# A nanobody against an AsnC family transcriptional regulator

The starting design was a 115-residue nanobody modelled against an AsnC family transcriptional regulator, with its three CDR loops resting on a patch of helices and adjoining loops. All structures and binding effects here were computed, not measured, and however plausible, they remain predictions.

Target sequence: MADAIVLITTQADKVSEAAKKIVEIPGVKDVYSVAGDVDLVAIVSADDFDDLSTIIPDGIAKVPGVAGTQTLMAFRTYSREDDLAAFDLGGD

Starting nanobody: QLQLVESGGGLVQAGGSMRLSCAASRNISIYTMGWHRQAPGKQRELVAKIGYHRASYADSVKGRFTISRDNTKNTVYLQMNSLKVEDTAVYYCAAYDVAEGTEYWGQGTQVTVSS

This is the structural model for those sequences.
Amino acid sequence: MADAIVLITTQADKVSEAAKKIVEIPGVKDVYSVAGDVDLVAIVSADDFDDLSTIIPDGIAKVPGVAGTQTLMAFRTYSREDDLAAFDLGGD
Amino acid sequence: QLQLVESGGGLVQAGGSMRLSCAASRNISIYTMGWHRQAPGKQRELVAKIGYHRASYADSVKGRFTISRDNTKNTVYLQMNSLKVEDTAVYYCAAYDVAEGTEYWGQGTQVTVSS
């Protein structure tokens, strides 16, 4: 598993439109609209780093309204292991 | 650009199994992949689609068909079990680039299920 946090800047008035497309790209788990220096944060997960190196530049970066991306590669994920909702997570 | 080539179709008896393959000309990791079919005189219908891991199926094939993908081989599969005469159709591989709004289609492979 390779995980990345992608920081995204969009053109003015394109934040929601871009977010709706980005979340549908294979490997994108979540997209957050955020306050601050960037407009969106995407959580991306893939089995293989090579898939990330395609999903981000060829998928996310090509969405209309995306002005720039900055990728943070995750070394380790920390999560609560034991909550009821964690037993059956089947998302992309 | 992206070229899709289906293979594995042919003649099979009802109750039998068949696996279709779809070879892509380049990396498919950004695409949602799918199989559609078109029976003579009918509209093309979605049979199955798969995102990175999550698959969904038409009600008529649930429990009998399984879509899968191997991004390292740029290949998508459709395993078809418990085949019925009504499964007879041309099966098309498709790739959907949601970000750019484009669709790519293969030429199709004939599946014929005899009773």

Numbering is sequential along each chain, with no antibody scheme. In CDR1, Ser29 lay against target Asp51, and Ile30 against target Thr54 and Asp58. In CDR2, Tyr52 sat among target Pro26, Gly27, Ala46 and Ile55, hydrogen bonding to target Asp51 and the Asp47 backbone. Binder residues 52 to 54 also made backbone hydrogen bonds to the target's terminal Asp92. In CDR3, Val98 met target Glu24, and Ala99 met target Val63.

Every mutation was made in the nanobody, on the current lead, which at first was the starting design.

## The CDR3 and CDR1 contacts

Val98Ile + Glu100Tyr changed the valine beside target Glu24 and a glutamate with no steady contact. Predicted affinity fell sharply. No reliable binding pose emerged, and this mutant alone could not separate the two mutations.

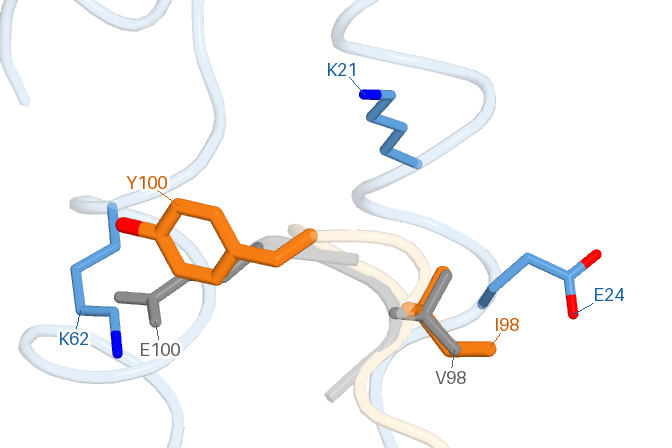
Val98Ile + Glu100Tyr near target Lys21, Glu24 and Lys62, with old side chains gray, new ones orange and target residues blue. The close-ups each come from a single predicted structure, whose polar contacts are dashed; the text counts only contacts that most of the models share.

Ser29Asn enlarged the small polar residue lying against target Asp51. The mutant was a poorer predicted binder and could not be placed with confidence. A larger polar group may have been costly to bury there.

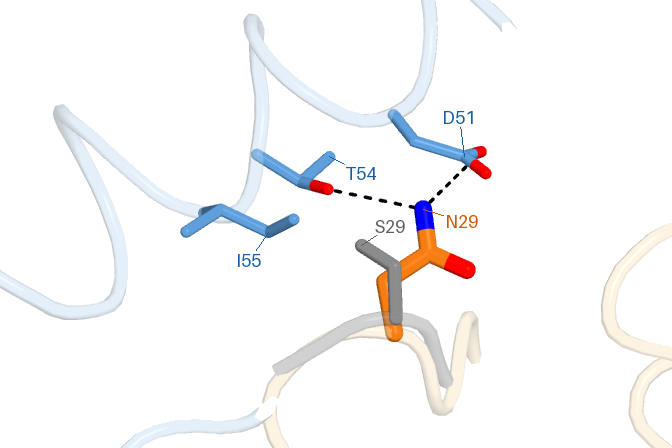
Ser29Asn with target Asp51, Thr54 and Ile55.

Asn27Asp put a charge on a CDR1 residue that only grazed target Asp51 and Thr54. A large predicted loss followed. The new contacts were uncertain, but repulsion from target Asp51 was a plausible cause, since the side chain hardly changed in shape.

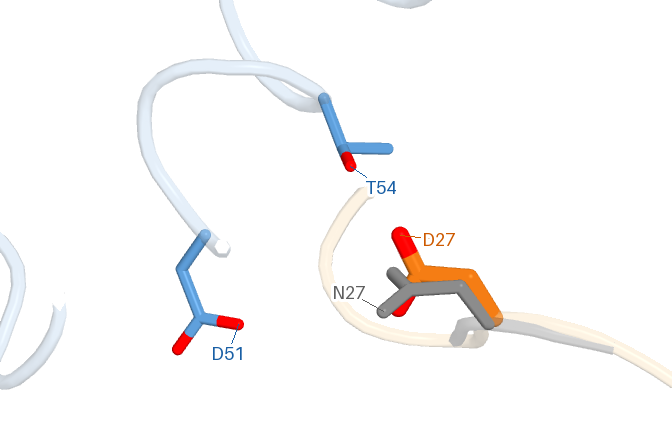
Asn27Asp, overlaid on the lead's pose, with target Asp51 and Thr54.

Tyr31Phe removed the hydroxyl from a CDR1 ring that brushed target Pro26. Predicted affinity was essentially unchanged. Phenylalanine kept that light contact, although binder Tyr52 no longer rested against target Asp92. The hydroxyl seemed dispensable, and the mutation was not carried forward.

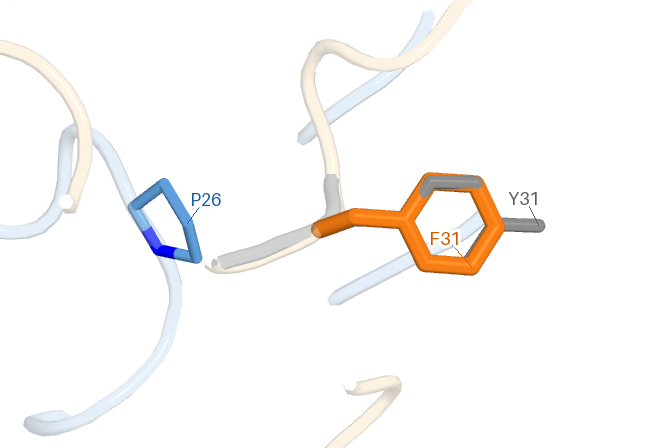
Tyr31Phe beside target Pro26.

## CDR2 and the neighboring loops

Gly51His + His53Met altered both neighbors of binder Tyr52. The glycine had skimmed target Pro26 and Asp92, while the histidine had hydrogen bonded to target Asp47 and Asp92. This was a far poorer predicted binder, without a dependable pose. Crowding at the glycine site or loss of the histidine's side-chain bond could each have contributed.

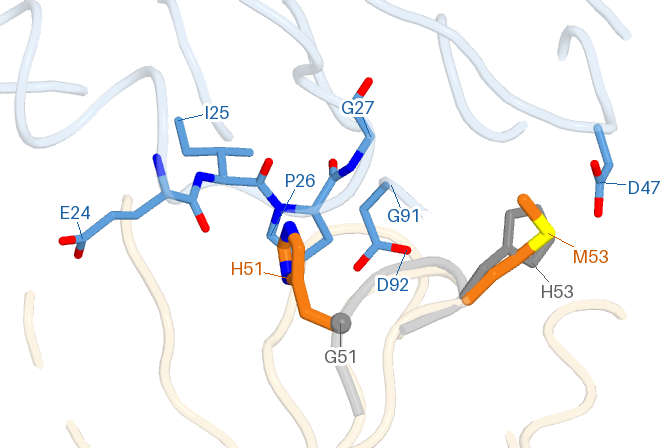
Gly51His + His53Met, overlaid on the lead's pose, with target Pro26, Asp47 and Asp92.

Ser29Tyr + Glu100Tyr placed aromatic rings at the serine touching target Asp51 and at the unengaged CDR3 glutamate. The predicted loss was large, and the binding geometry was unresolved. Glu100Tyr had now appeared in two heavy losses, though never alone.

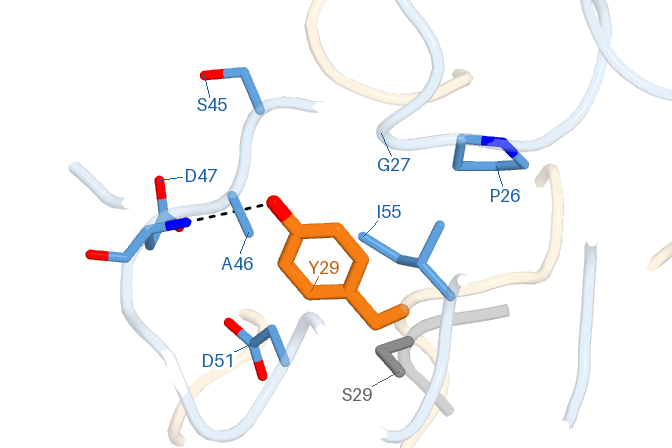
Ser29Tyr with target Pro26, Asp47, Asp51 and Ile55.

Tyr31Arg + Tyr52Phe replaced the ring near target Pro26 with a charged chain and took the hydroxyl from the tyrosine bonded to target Asp47 and Asp51. Predicted affinity fell steeply. With no trustworthy pose, either the missing ring or the missing hydrogen bonds could have been responsible.

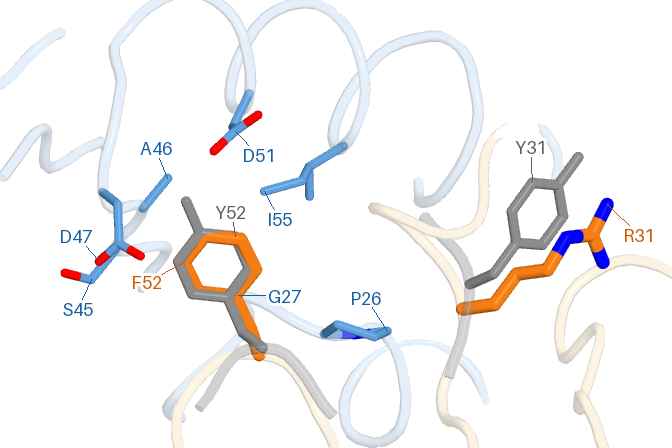
Tyr31Arg + Tyr52Phe with target Pro26, Gly27, Asp47 and Asp51.

Tyr52Asn exchanged the ring nestled among target Pro26, Gly27, Ala46 and Ile55 for a short amide. The result was a much poorer predicted binder whose placement was unclear. Asparagine can hydrogen bond, but was probably too short to fill the site and reach the same partners.

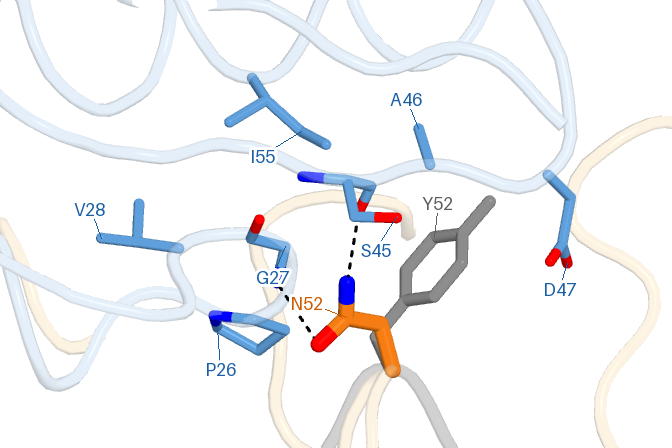
Tyr52Asn with target Pro26, Gly27, Ala46 and Ile55.

Arg54Glu reversed the charge of a CDR2 residue hydrogen bonded to target Gly90 and Asp92. Predicted affinity held about level, and the current lead was retained. Glu54 found no steady partner, and binder Tyr52 and His53 also lost their hold on target Asp92. The target's tail therefore appeared to contribute little, perhaps because a chain end is mobile and well solvated.

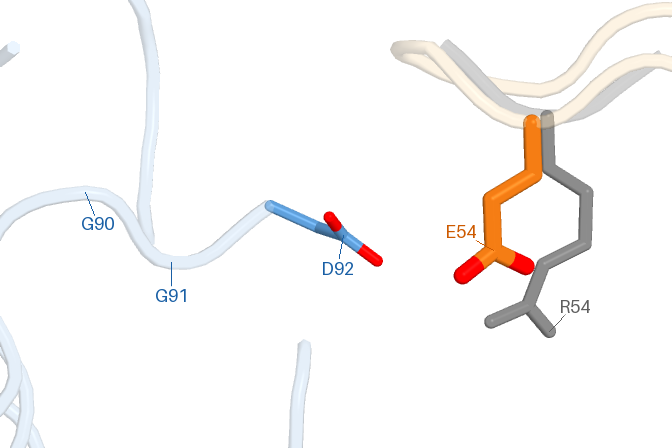
Arg54Glu with target Gly90, Gly91 and Asp92.

Tyr52Phe, this time alone, kept the ring but removed the hydroxyl available to target Asp51 and the Asp47 backbone. Predicted affinity fell, and no convincing pose remained. The loss was milder than with asparagine, suggesting that ring and hydroxyl both mattered. It was also milder than with Tyr31Arg + Tyr52Phe, implying that the arginine had added a cost.

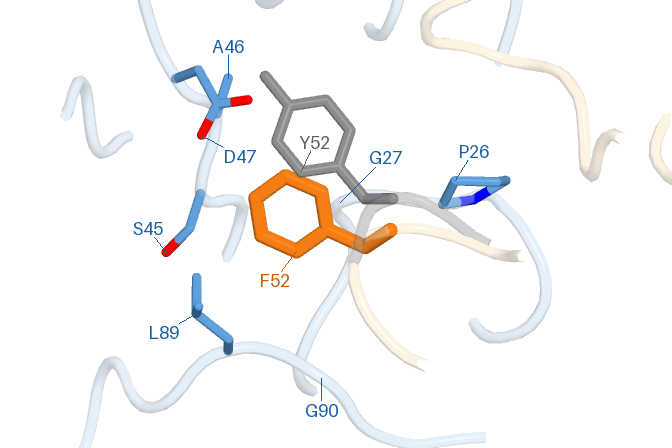
Tyr52Phe with target Pro26, Gly27, Ala46 and Asp47.

## CDR1 and CDR3 along the target helices

Tyr31Val put a short, branched side chain in place of the ring at the edge of target Pro26. It brought a large predicted loss and left the pose in doubt. So light a contact did not explain this. Since phenylalanine was tolerated, an aromatic ring may have supported the shape of the binder's own loops.

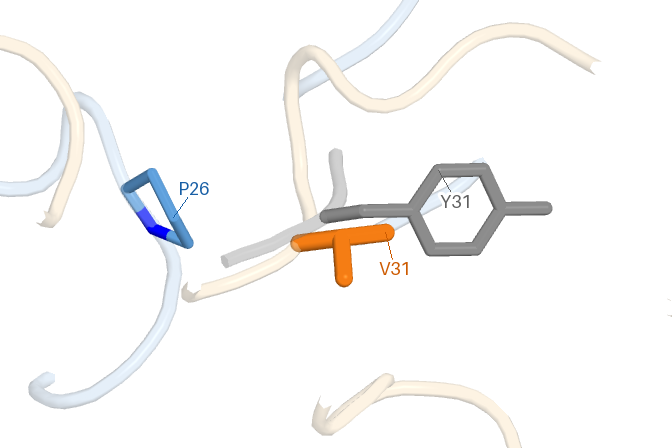
Tyr31Val beside target Pro26.

Ala99Glu introduced an acid where a methyl group had touched target Val63. The mutant was a far poorer predicted binder. Its contacts could not be assigned, but burying a charge against a nonpolar surface was a likely penalty.

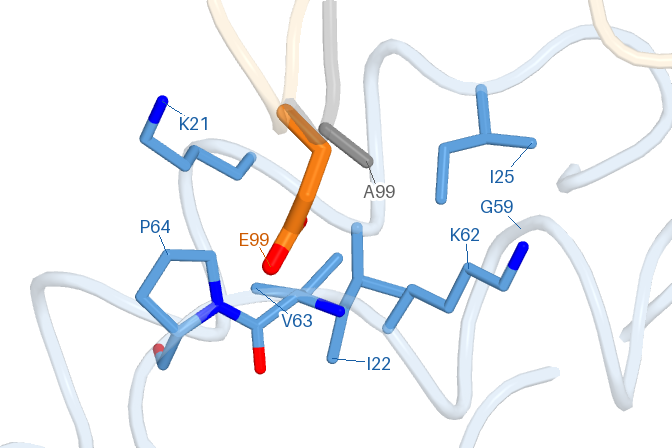
Ala99Glu, overlaid on the lead's pose, with target Ile25, Gly59, Lys62 and Val63.

Glu100Asp shortened the CDR3 glutamate that had no lasting target partner. Predicted affinity fell, and the complex could not be modelled reliably. The charge was the same, and the contacts offered no explanation.

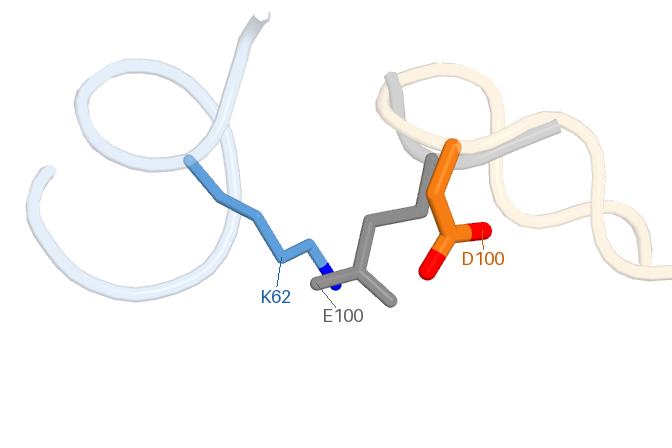
Glu100Asp near target Lys62.

Val98Ile, now by itself, added one carbon to the residue against target Glu24. There was no appreciable predicted change, and it was not adopted. Isoleucine also reached target Lys21 and Ile25, while binder Tyr52 lost its packing against target Asp92. This tolerance pointed to Glu100Tyr, alone or in combination, as the source of the loss in Val98Ile + Glu100Tyr.

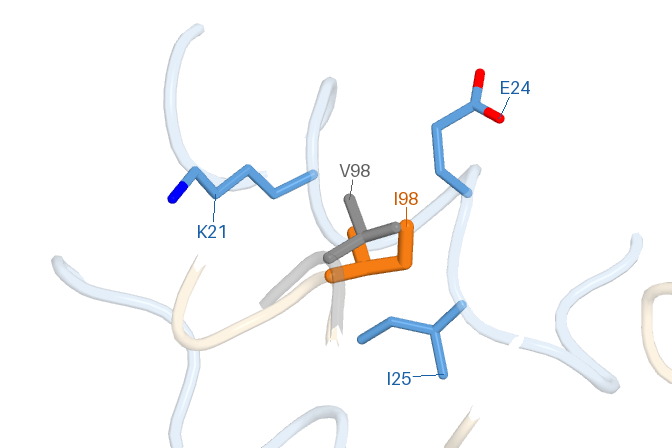
Val98Ile with target Lys21, Glu24 and Ile25.

Ile30Leu + Glu100Asp moved the branch point of the side chain on target Thr54 and Asp58 and again shortened the unengaged glutamate. Predicted affinity fell a long way, leaving no credible pose. The loss exceeded that of Glu100Asp alone, so leucine probably fitted the helix surface less well than isoleucine.

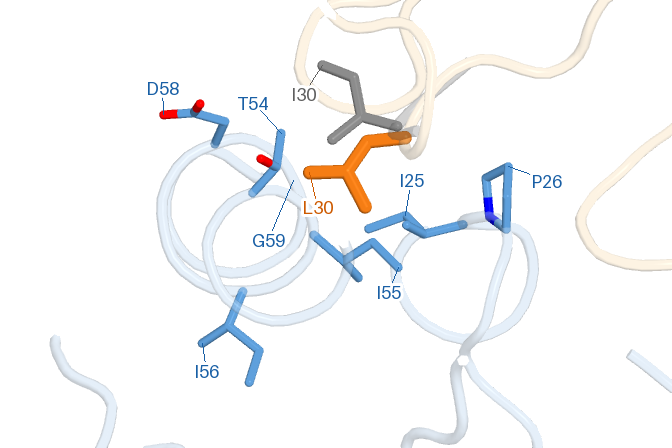
Ile30Leu, overlaid on the lead's pose, with target Thr54, Ile55 and Asp58.

Ser29Val made the residue against target Asp51 nonpolar and branched. Predicted affinity rose, and the mutant became the current lead. Val29 kept that contact and added target Thr54 and Ile55. Framework Asn71 lost a hydrogen bond to target Asp51, and binder Tyr52 its packing against target Asp92. Compact hydrophobic contact with the helix, which asparagine could not offer, apparently outweighed both.

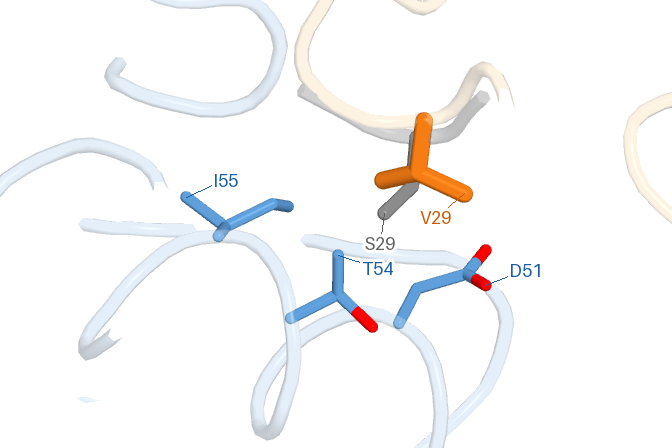
Ser29Val with target Asp51, Thr54 and Ile55.

Ala99Val + Gly101Asp changed an alanine that now touched target Lys62 and Val63, along with a glycine lacking steady contacts. The pair gave a predicted gain and joined Ser29Val in the current lead. Val99 extended its reach to target Ile25 and Gly59. Asp101 just brushed target Lys21, which gained a hydrogen bond to the backbone of binder Val98. Meanwhile binder Ile30 left target Asp58, and binder His53 and Arg54 lost their backbone bonds to target Asp92. Fuller nonpolar packing, attraction to the lysine, or both may have helped, as neither mutation was tested alone.

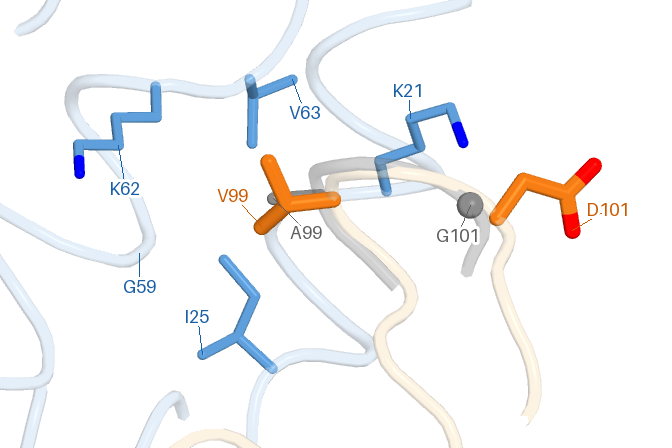
Ala99Val + Gly101Asp with target Lys21, Ile25, Gly59, Lys62 and Val63.

## The surface around target Pro26

Tyr52Trp + Val98Tyr enlarged two residues. In the current lead, the tyrosine contacted target Pro26, Gly27, Ala46, Asp47 and Asp51, and the valine contacted target Lys21, Glu24 and Ile25. The predicted loss was severe, with no well-defined pose. Either bulky ring might have overfilled its site.

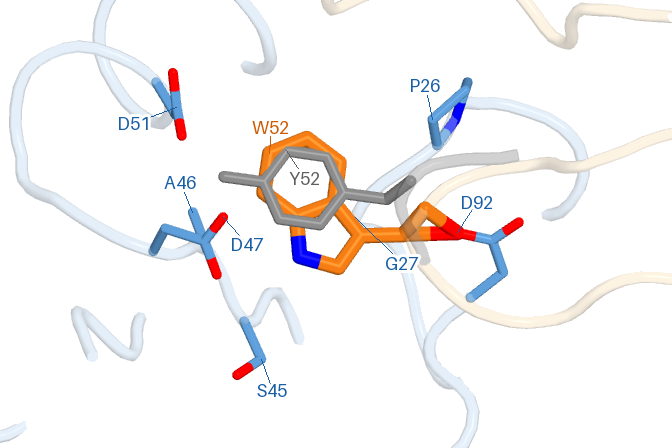
Tyr52Trp with target Pro26, Gly27, Asp47 and Asp51.

Tyr52Glu substituted an acid for the ring hydrogen bonded to target Asp47 and Asp51. This was a much poorer predicted binder. Glu52 still touched target Pro26 and Gly27 and formed a salt bridge with target Lys29, but lost target Ala46, Asp47 and Asp51. The ion pair apparently could not replace those contacts, and the two target aspartates may have repelled the new charge.

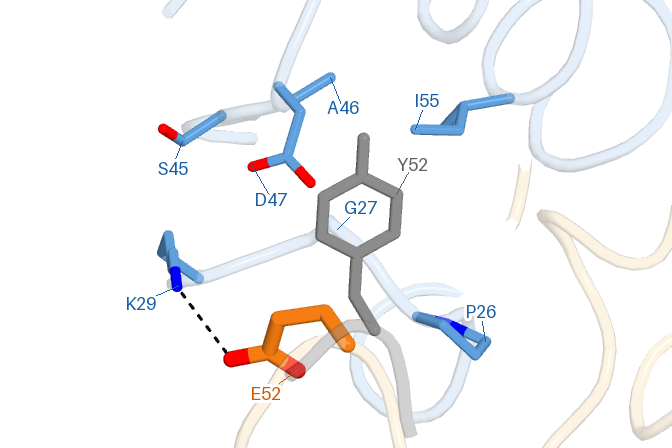
Tyr52Glu with target Pro26, Gly27, Lys29 and Asp47.

## The whole interface

The best design carried Ser29Val + Ala99Val + Gly101Asp. It was a far better predicted binder than the start, with an interface modelled at moderate confidence.

Final nanobody: QLQLVESGGGLVQAGGSMRLSCAASRNIVIYTMGWHRQAPGKQRELVAKIGYHRASYADSVKGRFTISRDNTKNTVYLQMNSLKVEDTAVYYCAAYDVVEDTEYWGQGTQVTVSS

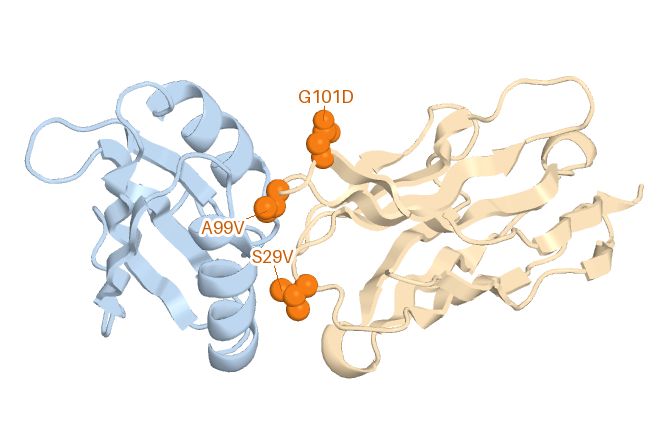
The final complex, with the target pale blue, the binder pale orange and side chains that differ from the start as orange spheres.

The predictions favored a binder anchored by tyrosine at position 52, with its ring against target Pro26 and Gly27 and hydrogen bonds to target Asp51 and the Asp47 backbone. Beside it, binder His53 bonded to target Asp47. They also favored compact, branched hydrophobic residues: Val29 and Ile30 on the helix around target Thr54, valine or isoleucine at 98 by target Glu24, and Val99, tested only with Asp101, between target Ile25 and Val63. An aromatic ring at binder position 31 and glutamate at 100 were preferred despite little direct contact, whereas bonds to the target's tail seemed expendable.

The predictions disfavored every tested replacement of binder Tyr52, asparagine at 29, probably leucine at 30, and acids at 27, 52 or 99. Negative charge was accommodated at binder positions 54 and 101, so its cost seemed local, arising where it faced the target's Asp47 and Asp51 or the nonpolar patch at its Val63.